# Nanobody design against a Bacillaceae antibiotic biosynthesis monooxygenase

The target is a Bacillaceae protein annotated as an antibiotic biosynthesis monooxygenase. The site in question combines helices, strands and loops, with aromatic and aliphatic side chains alongside charged ones.

Target sequence: MIITTFRIAVPEENAVGFEQKFSNRSKLVDQAPGFISFKLLKTKTTAGLEYILLTEWESREDHENWVRSRAHSKIHEAKTHNPLPGGITEVFEIICN

Starting nanobody (VHH), 118 residues: QVQLVESGGGLVQAGGSLRLSCVVSGSDFDIDNIGWYRQAPGKQRELVAAIIDESFIYYVDSVKGRFTISKDNAKKTVYLQMNSLKPEDTADYFCNLFDLLAKGADVWGQGTQVTVSS

This is the structural model for those sequences.
Amino acid sequence: MIITTFRIAVPEENAVGFEQKFSNRSKLVDQAPGFISFKLLKTKTTAGLEYILLTEWESREDHENWVRSRAHSKIHEAKTHNPLPGGITEVFEIICN
Amino acid sequence: QVQLVESGGGLVQAGGSLRLSCVVSGSDFDIDNIGWYRQAPGKQRELVAAIIDESFIYYVDSVKGRFTISKDNAKKTVYLQMNSLKPEDTADYFCNLFDLLAKGADVWGQGTQVTVSS
């Protein structure tokens, strides 16, 4: 089992709308093979308000298959970076519960 | 399959305005998360503006107050209104459809060139 996280900084004036969107989030990931759960985590730091989008999967392969199913053919292929604002993505293996 | 087609680029004098369009076509993608990136010759592609989950709009500091991102869900179109253009805004502009939960599932367009003359 694995956990994926995506961390993003969100201005406080946008917090309510951001949270409401994820309370009624799309069902697409919920139907993916090997999907276990989603959590939206919130914290305040000295740098401001941050959220972590946390998903749990039965295997790394199941998560990678889902990501691949979301990917589409690109019209223009170049070596690119795709940094989202403040976004950091990490993948963890669950060692114990 | 999803396709993104940018348009509206061109040559404009400093202080002028342009509106870029990005038409999203293809399957049943939600355009909840879409952004504009730019790449000047010899530089890395940088995020310019993004709509995240319809509730959060981001701008890079250098364009705040000058650029406005918006979308029209009925037309499946995302816009970048660029006002008070400067020579340093000269770049290829790309729209990008991304997913916050599916890293690496990004979809890119071919880009549209913006040239700002002094």

All structures and outcomes here are computed, with each change judged from a predicted interface and nothing measured. Numbering is sequential along each chain and follows no antibody scheme. Each trial makes one change to the binder's parent sequence, meaning the best design so far. At the outset, the model cannot place the nanobody reliably on the target.

## The three CDR loops

Trial 1 is p.Val107Leu in CDR3, lengthening a hydrophobic side chain that has no established target contacts. Computed binding goes down, and valine stays. The variant also lacks a dependable placement, so contacts cannot explain the drop.

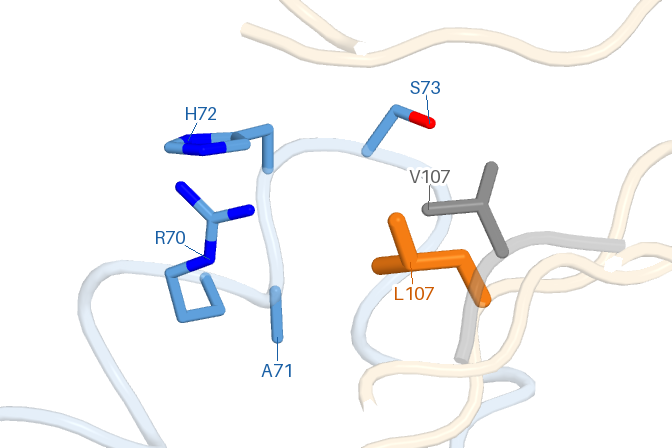
Close-up of p.Val107Leu with target Arg70, Ala71, His72 and Ser73, showing the old side chain in gray, the new one in orange and target residues in blue. Throughout, dashed lines are the polar contacts of just the one model drawn; the text follows the consensus of the predictions, so the two can differ.

Trial 2, p.Phe56Ile, swaps a CDR2 aromatic ring with no known partners for a branched aliphatic group. Predicted affinity is about the same. The binding position remains uncertain, and phenylalanine is retained.

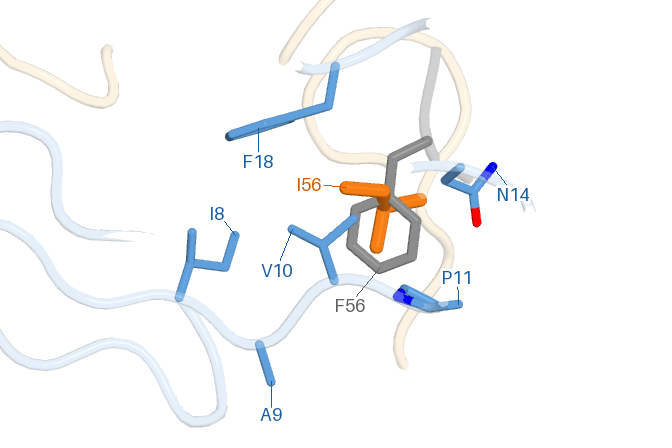
Close-up of p.Phe56Ile with target Ile8, Val10, Pro11, Asn14 and Phe18.

Trial 3, p.Asp99Phe, replaces a CDR3 acid, whose contacts are likewise undefined, with a hydrophobic ring. The calculation disfavors it, so aspartate stays. Losing the charge could matter, but there is no trustworthy structure to check that against.

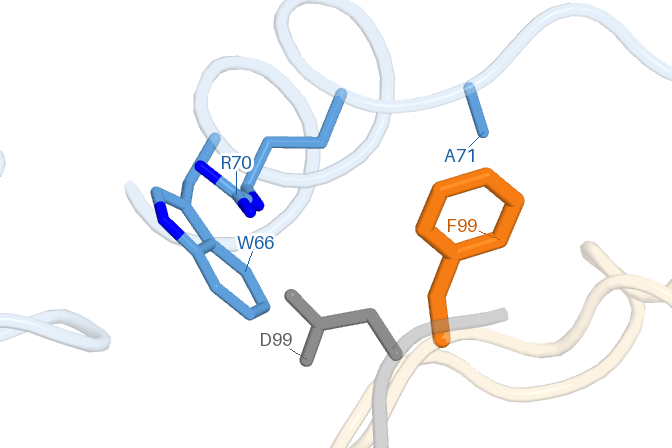
Close-up of p.Asp99Phe with target Trp66, Arg70 and Ala71.

In trial 4, p.Phe29Ser makes a CDR1 residue small and polar, again with no reliable contacts to start from. Computed binding hardly moves. The complex is still unresolved, and the parent sequence stands.

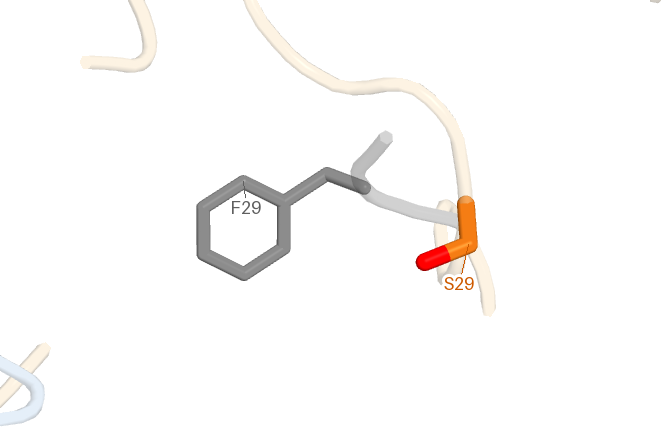
Close-up of p.Phe29Ser, with the old binder laid onto the new pose and no target residue near enough to draw.

Trial 5 is p.Lys103Gln in CDR3, trading a lysine with no assignable partner for a neutral amide. The modelled interface improves, and this becomes the parent sequence. The nanobody now takes a defined position, with Gln103 against target Phe6. A neutral side chain is plausibly easier to bury beside that ring than a charged one, which must give up tightly held water.

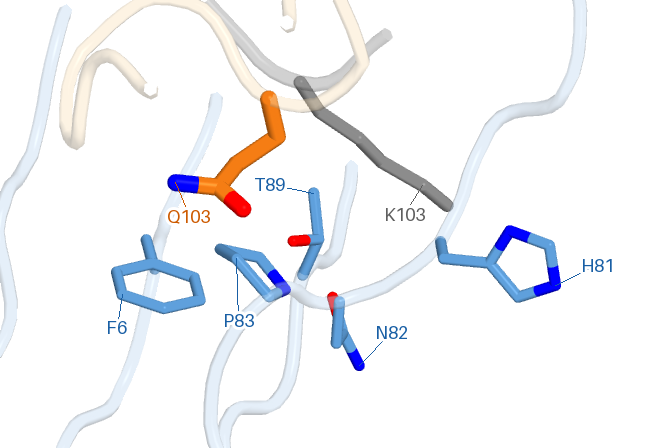
Close-up of p.Lys103Gln with target Phe6, His81, Asn82, Pro83 and Thr89.

## CDR3 and CDR2 along the target's helices

Trial 6, p.Ala105Trp, greatly enlarges a CDR3 residue that rests against target Val67, Arg70 and Ala71. The variant is less likely to bind, by the model, and is dropped. Its placement becomes uncertain, suggesting that a spot that suits a methyl group cannot accommodate an indole.

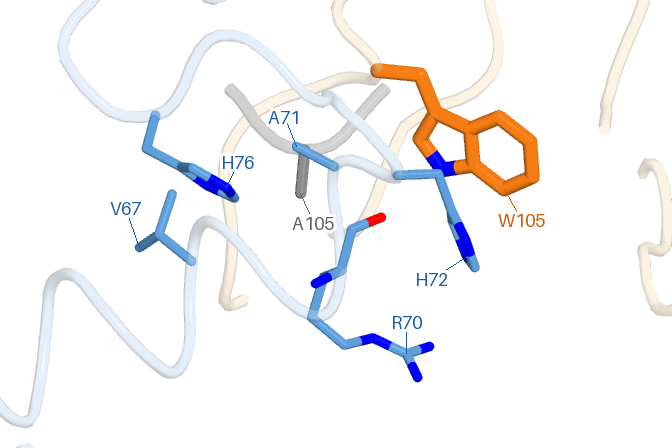
Close-up of p.Ala105Trp with target Val67, Arg70, Ala71, His72 and His76.

Trial 7 is p.Ser55Tyr in CDR2. The serine lies against target Phe18, and its backbone hydrogen-bonds to target Asn14. Predicted affinity is far lower, so serine stays. The model no longer finds a convincing arrangement, probably because a large ring does not fit where the binder's backbone comes so close to the helix.

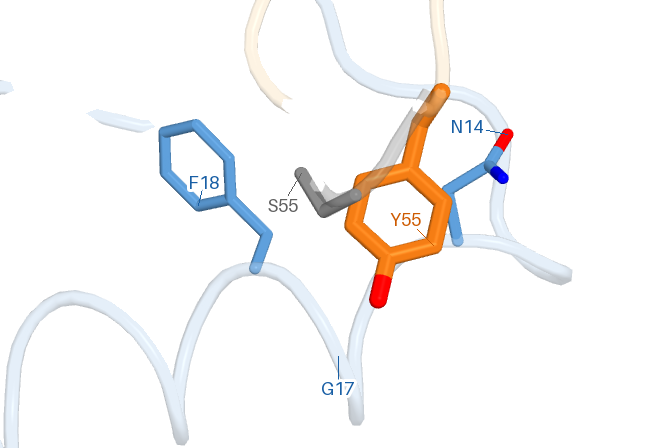
Close-up of p.Ser55Tyr with target Asn14, Gly17 and Phe18.

Trial 8, p.Gly104Ala, adds a methyl group to a CDR3 residue that only grazes target Val67 and Lys79. The modelled interface deteriorates, and glycine is kept. Here too the defined placement is lost. The loop may need backbone angles that glycine reaches most easily, or there may be no room for a side chain.

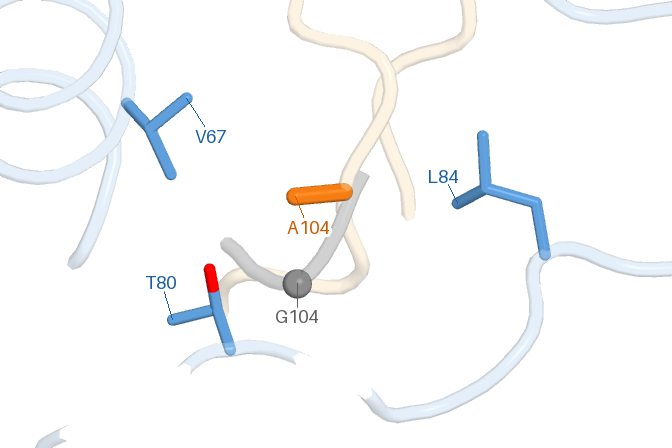
Close-up of p.Gly104Ala with target Val67, Thr80 and Leu84.

Trial 9, p.Asp106Gly, removes a CDR3 side chain that has only marginal contact with target His76. Computed binding goes up sharply, and the change joins Gln103 in the parent sequence. Gly106 itself just skims target Arg70 and Ala71, but its neighbors rearrange. Binder Gln103 gains hydrogen bonds to the backbone of target Thr5 and Glu90, and binder Val107 settles against target His72. Meanwhile, binder Ala105 loosens its contact with target Val67, Arg70 and Ala71.

The likely explanation is that glycine's flexibility lets CDR3 seat itself better, although shedding an acid with little to do may also help. A residue that hardly meets the target can still govern what the rest of its loop reaches.

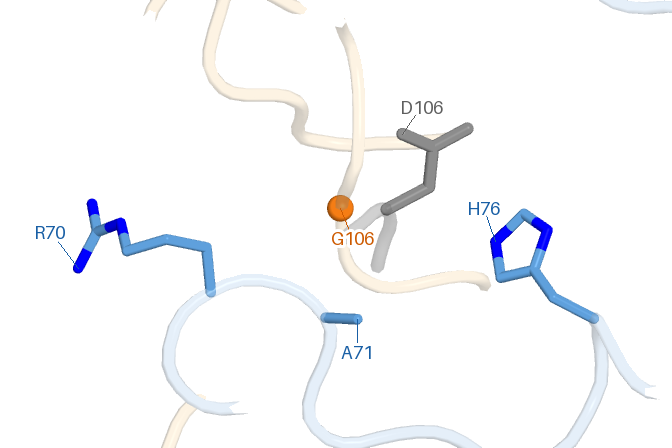
Close-up of p.Asp106Gly with target Arg70, Ala71 and His76.

## The target's Pro85 loop and the surface around Arg70

Trial 10, p.Tyr58Phe, takes the hydroxyl off a CDR2 ring that leans on target Pro85. The calculation has no real preference, so tyrosine remains. Phenylalanine makes the same contact, which suggests that the ring does the work, as is common when aromatics meet proline.

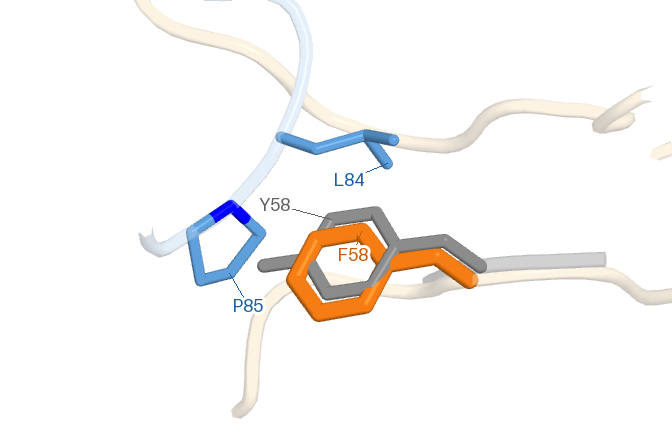
Close-up of p.Tyr58Phe with target Leu84 and Pro85.

Trial 11 is p.Phe29Asp, putting an acid at a CDR1 position that has no persistent target contact in this parent sequence. Predicted affinity is essentially unchanged, and phenylalanine stays. Aspartate finds no steady partner either, so neither side chain appears to contribute much.

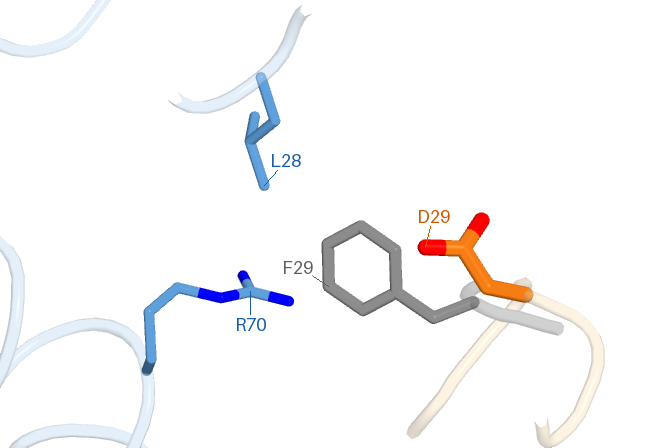
Close-up of p.Phe29Asp with target Leu28 and Arg70.

Trial 12, p.Ala105Gly, removes the CDR3 methyl group that now only brushes target Val67, Arg70 and Ala71. The variant is much less likely to bind, by the model, and alanine is retained. Glycine keeps those faint contacts, but binder Gln103 loses its hydrogen bonds to the backbone of target Thr5 and Glu90.

With glycines already at binder positions 104 and 106, another probably leaves the loop too loose to hold Gln103 in place. Taken with the tryptophan result, this suggests that position 105 needs a small side chain that still restrains the backbone.

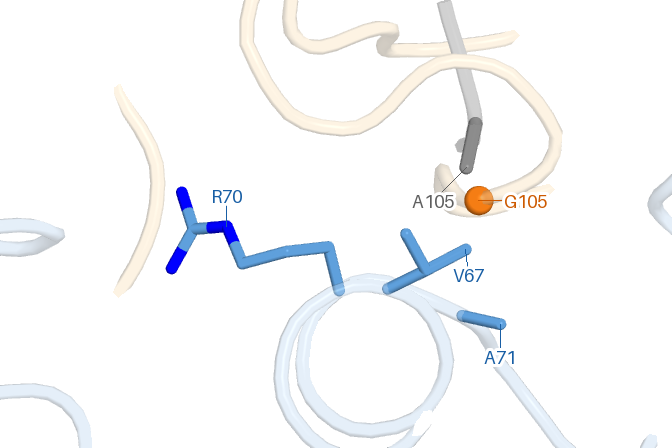
Close-up of p.Ala105Gly with target Val67, Arg70 and Ala71.

Trial 13 repeats p.Val107Leu, now with the valine sitting against target His72. Computed binding holds about level, and valine stays. Leucine makes only glancing contact with target Arg70, Ala71 and His72, so its extra length seems to buy nothing. The same change was disfavored in trial 1, showing that an outcome can depend on the surrounding sequence.

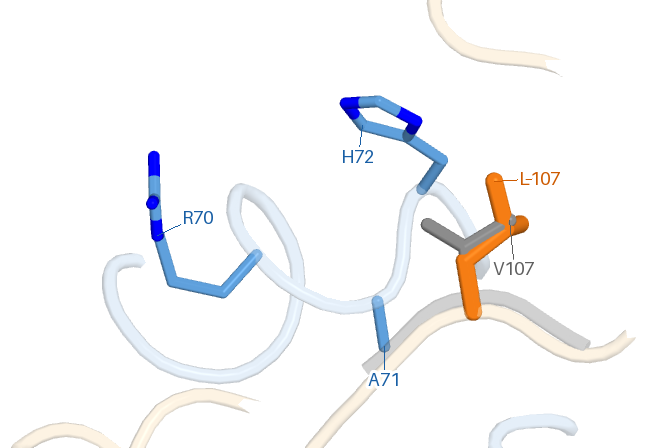
Close-up of p.Val107Leu with target Arg70, Ala71 and His72.

Trial 14, p.Phe29Ala, cuts the CDR1 ring, still without a lasting target contact, back to a methyl group. The modelled interface is neither better nor worse, and the change is not kept. Alanine also stays clear of the target, consistent with a peripheral position.

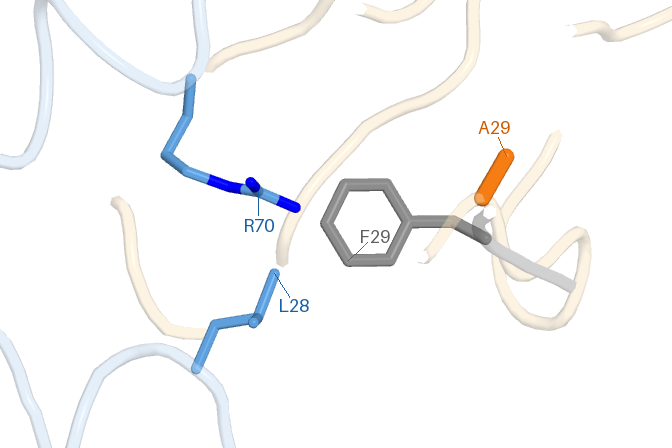
Close-up of p.Phe29Ala with target Leu28 and Arg70.

## The target's Phe18 helix and Arg70

Trial 15 is p.Asp53Asn in CDR2, converting an acid that lies against target Lys21 and Phe22 into an amide of similar shape. Predicted affinity is higher, and Asn53 enters the parent sequence. It keeps those contacts, adds one with target Phe18 and hydrogen-bonds to that residue's backbone. Next door, binder Glu54 gains a salt bridge to target Lys21.

Asparagine can donate a hydrogen bond to a backbone carbonyl, which charged aspartate cannot, and it should cost less to bury beside aromatic rings. A nearby lysine does not necessarily call for an acid at the closest position, since a neighbor can supply the charge.

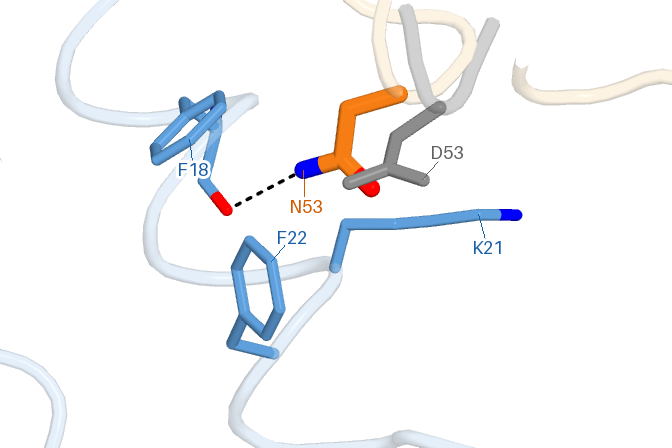
Close-up of p.Asp53Asn with target Phe18, Lys21 and Phe22.

Trial 16, p.Ser55Thr, adds a methyl group to the serine that touches target Phe18 and bonds through its backbone to target Asn14. The variant is about as likely to bind, by the model, so serine remains. Threonine preserves those interactions and also reaches target Gly17. There seems to be room for a methyl group here, though not for the tyrosine ring tried earlier.

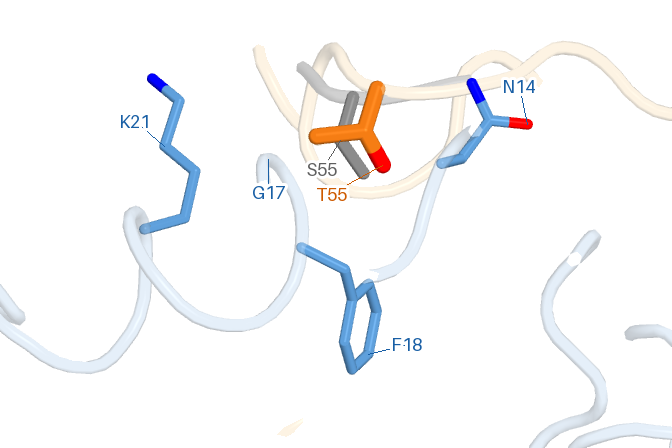
Close-up of p.Ser55Thr with target Asn14, Gly17, Phe18 and Lys21.

Trial 17 returns to p.Phe29Ser, in a parent sequence where the ring now rests on target Arg70. Computed binding is much as before, and phenylalanine is retained. Serine has no stable target contact, so the ring's contact with the arginine appears to be worth little.

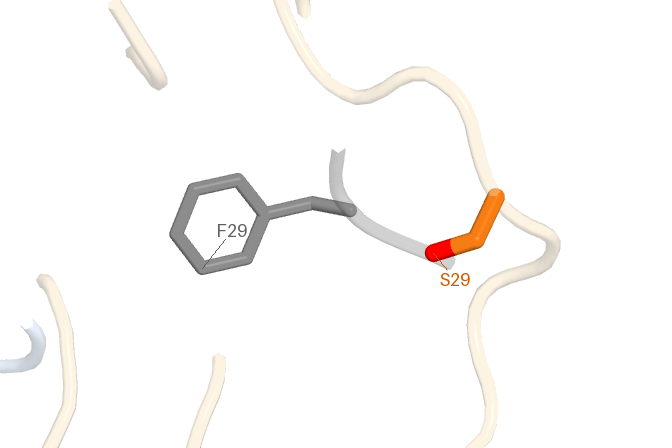
Close-up of p.Phe29Ser, showing the old binder laid onto the new pose, with no target residue close enough to include.

Trial 18, p.Asp99Arg, reverses the charge of a CDR3 residue that forms a salt bridge with target Arg70. The calculation strongly disfavors it, and aspartate stays. Arg99 still lies against target Arg70, but now positive charge faces positive charge, and binder Phe29 loses its contact with that target residue. Repulsion in place of attraction is the probable cause. The earlier drop with phenylalanine also fits a preference for an acid here, although that variant had no reliable structure.

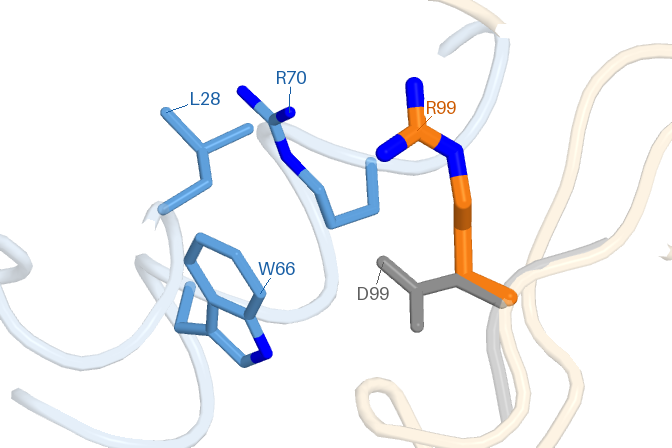
Close-up of p.Asp99Arg with target Leu28, Trp66 and Arg70.

Trial 19, p.Asn53Ser, shortens the CDR2 residue that contacts target Phe18, Lys21 and Phe22 and hydrogen-bonds to the Phe18 backbone. The modelled interface deteriorates, so asparagine is kept. Serine makes only a faint contact with target Lys21, which also loses its salt bridge to binder Glu54 and its packing against binder Asp32. Binder Ile52 shifts from target Ile8 to Phe18, while binder Tyr37 gains a hydrogen bond to the backbone of target Pro83 and binder Phe98 gains contact with that proline.

These gains apparently fail to compensate. Serine is neutral too, so the position seems to need asparagine's reach and amide group as well as its lack of charge.

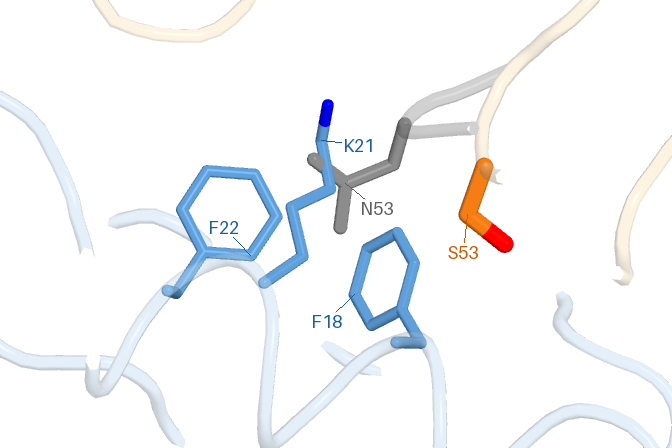
Close-up of p.Asn53Ser with target Phe18, Lys21 and Phe22.

## The whole interface

The best design is the one from trial 15, carrying p.Asp53Asn, p.Lys103Gln and p.Asp106Gly. Its predicted affinity is far higher than that of the starting nanobody, and its interface is modelled with confidence.

Final sequence: QVQLVESGGGLVQAGGSLRLSCVVSGSDFDIDNIGWYRQAPGKQRELVAAIINESFIYYVDSVKGRFTISKDNAKKTVYLQMNSLKPEDTADYFCNLFDLLAQGAGVWGQGTQVTVSS

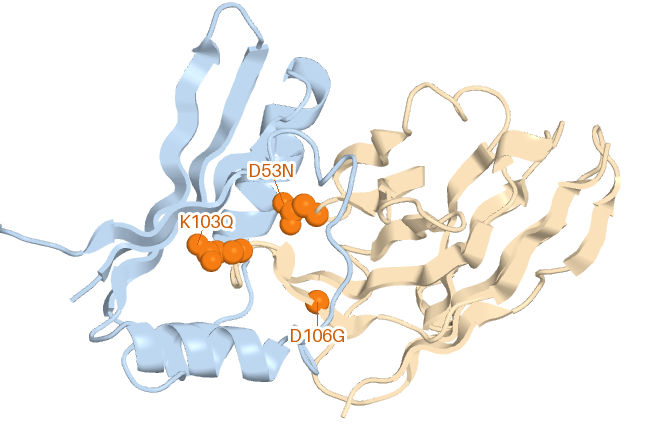
The whole final complex, with the target in pale blue, the binder in pale orange and the side chains that differ from the start as orange spheres.

## What the predictions favor for this target

The modelled interface has a hydrophobic center, where binder Leu100 and Leu101 between them cover target Phe6, Phe18, Phe22, Phe38 and Leu53. Binder Ile52, Tyr58 and Phe98 meet the target's Leu84 and Pro85, binder Phe56 lies by target Val10, Pro11 and Phe18, and framework Arg45 and Leu47 form backbone hydrogen bonds with target His81. Most of these positions were never varied, so their importance is inferred from the structure alone.

Beside the target's aromatic rings, the predictions favor neutral amides that can bond to its backbone: binder Gln103 for target Thr5 and Glu90, and binder Asn53 for target Phe18. They favor acids that can pair with its basic side chains, with binder Asp99 facing target Arg70. Binder Asp32 and Glu54 play that role at target Lys21, though neither was changed.

For shape, the calculation prefers Gly104, Ala105 and Gly106 in CDR3 and a small residue, serine or threonine, at binder position 55. Binder position 29 accepts every side chain tried, and position 58 takes either tyrosine or phenylalanine. The things to avoid are a positive charge facing target Arg70, bulky rings at binder positions 55 and 105, a methyl group at 104, glycine at 105, and shortening Asn53 to serine.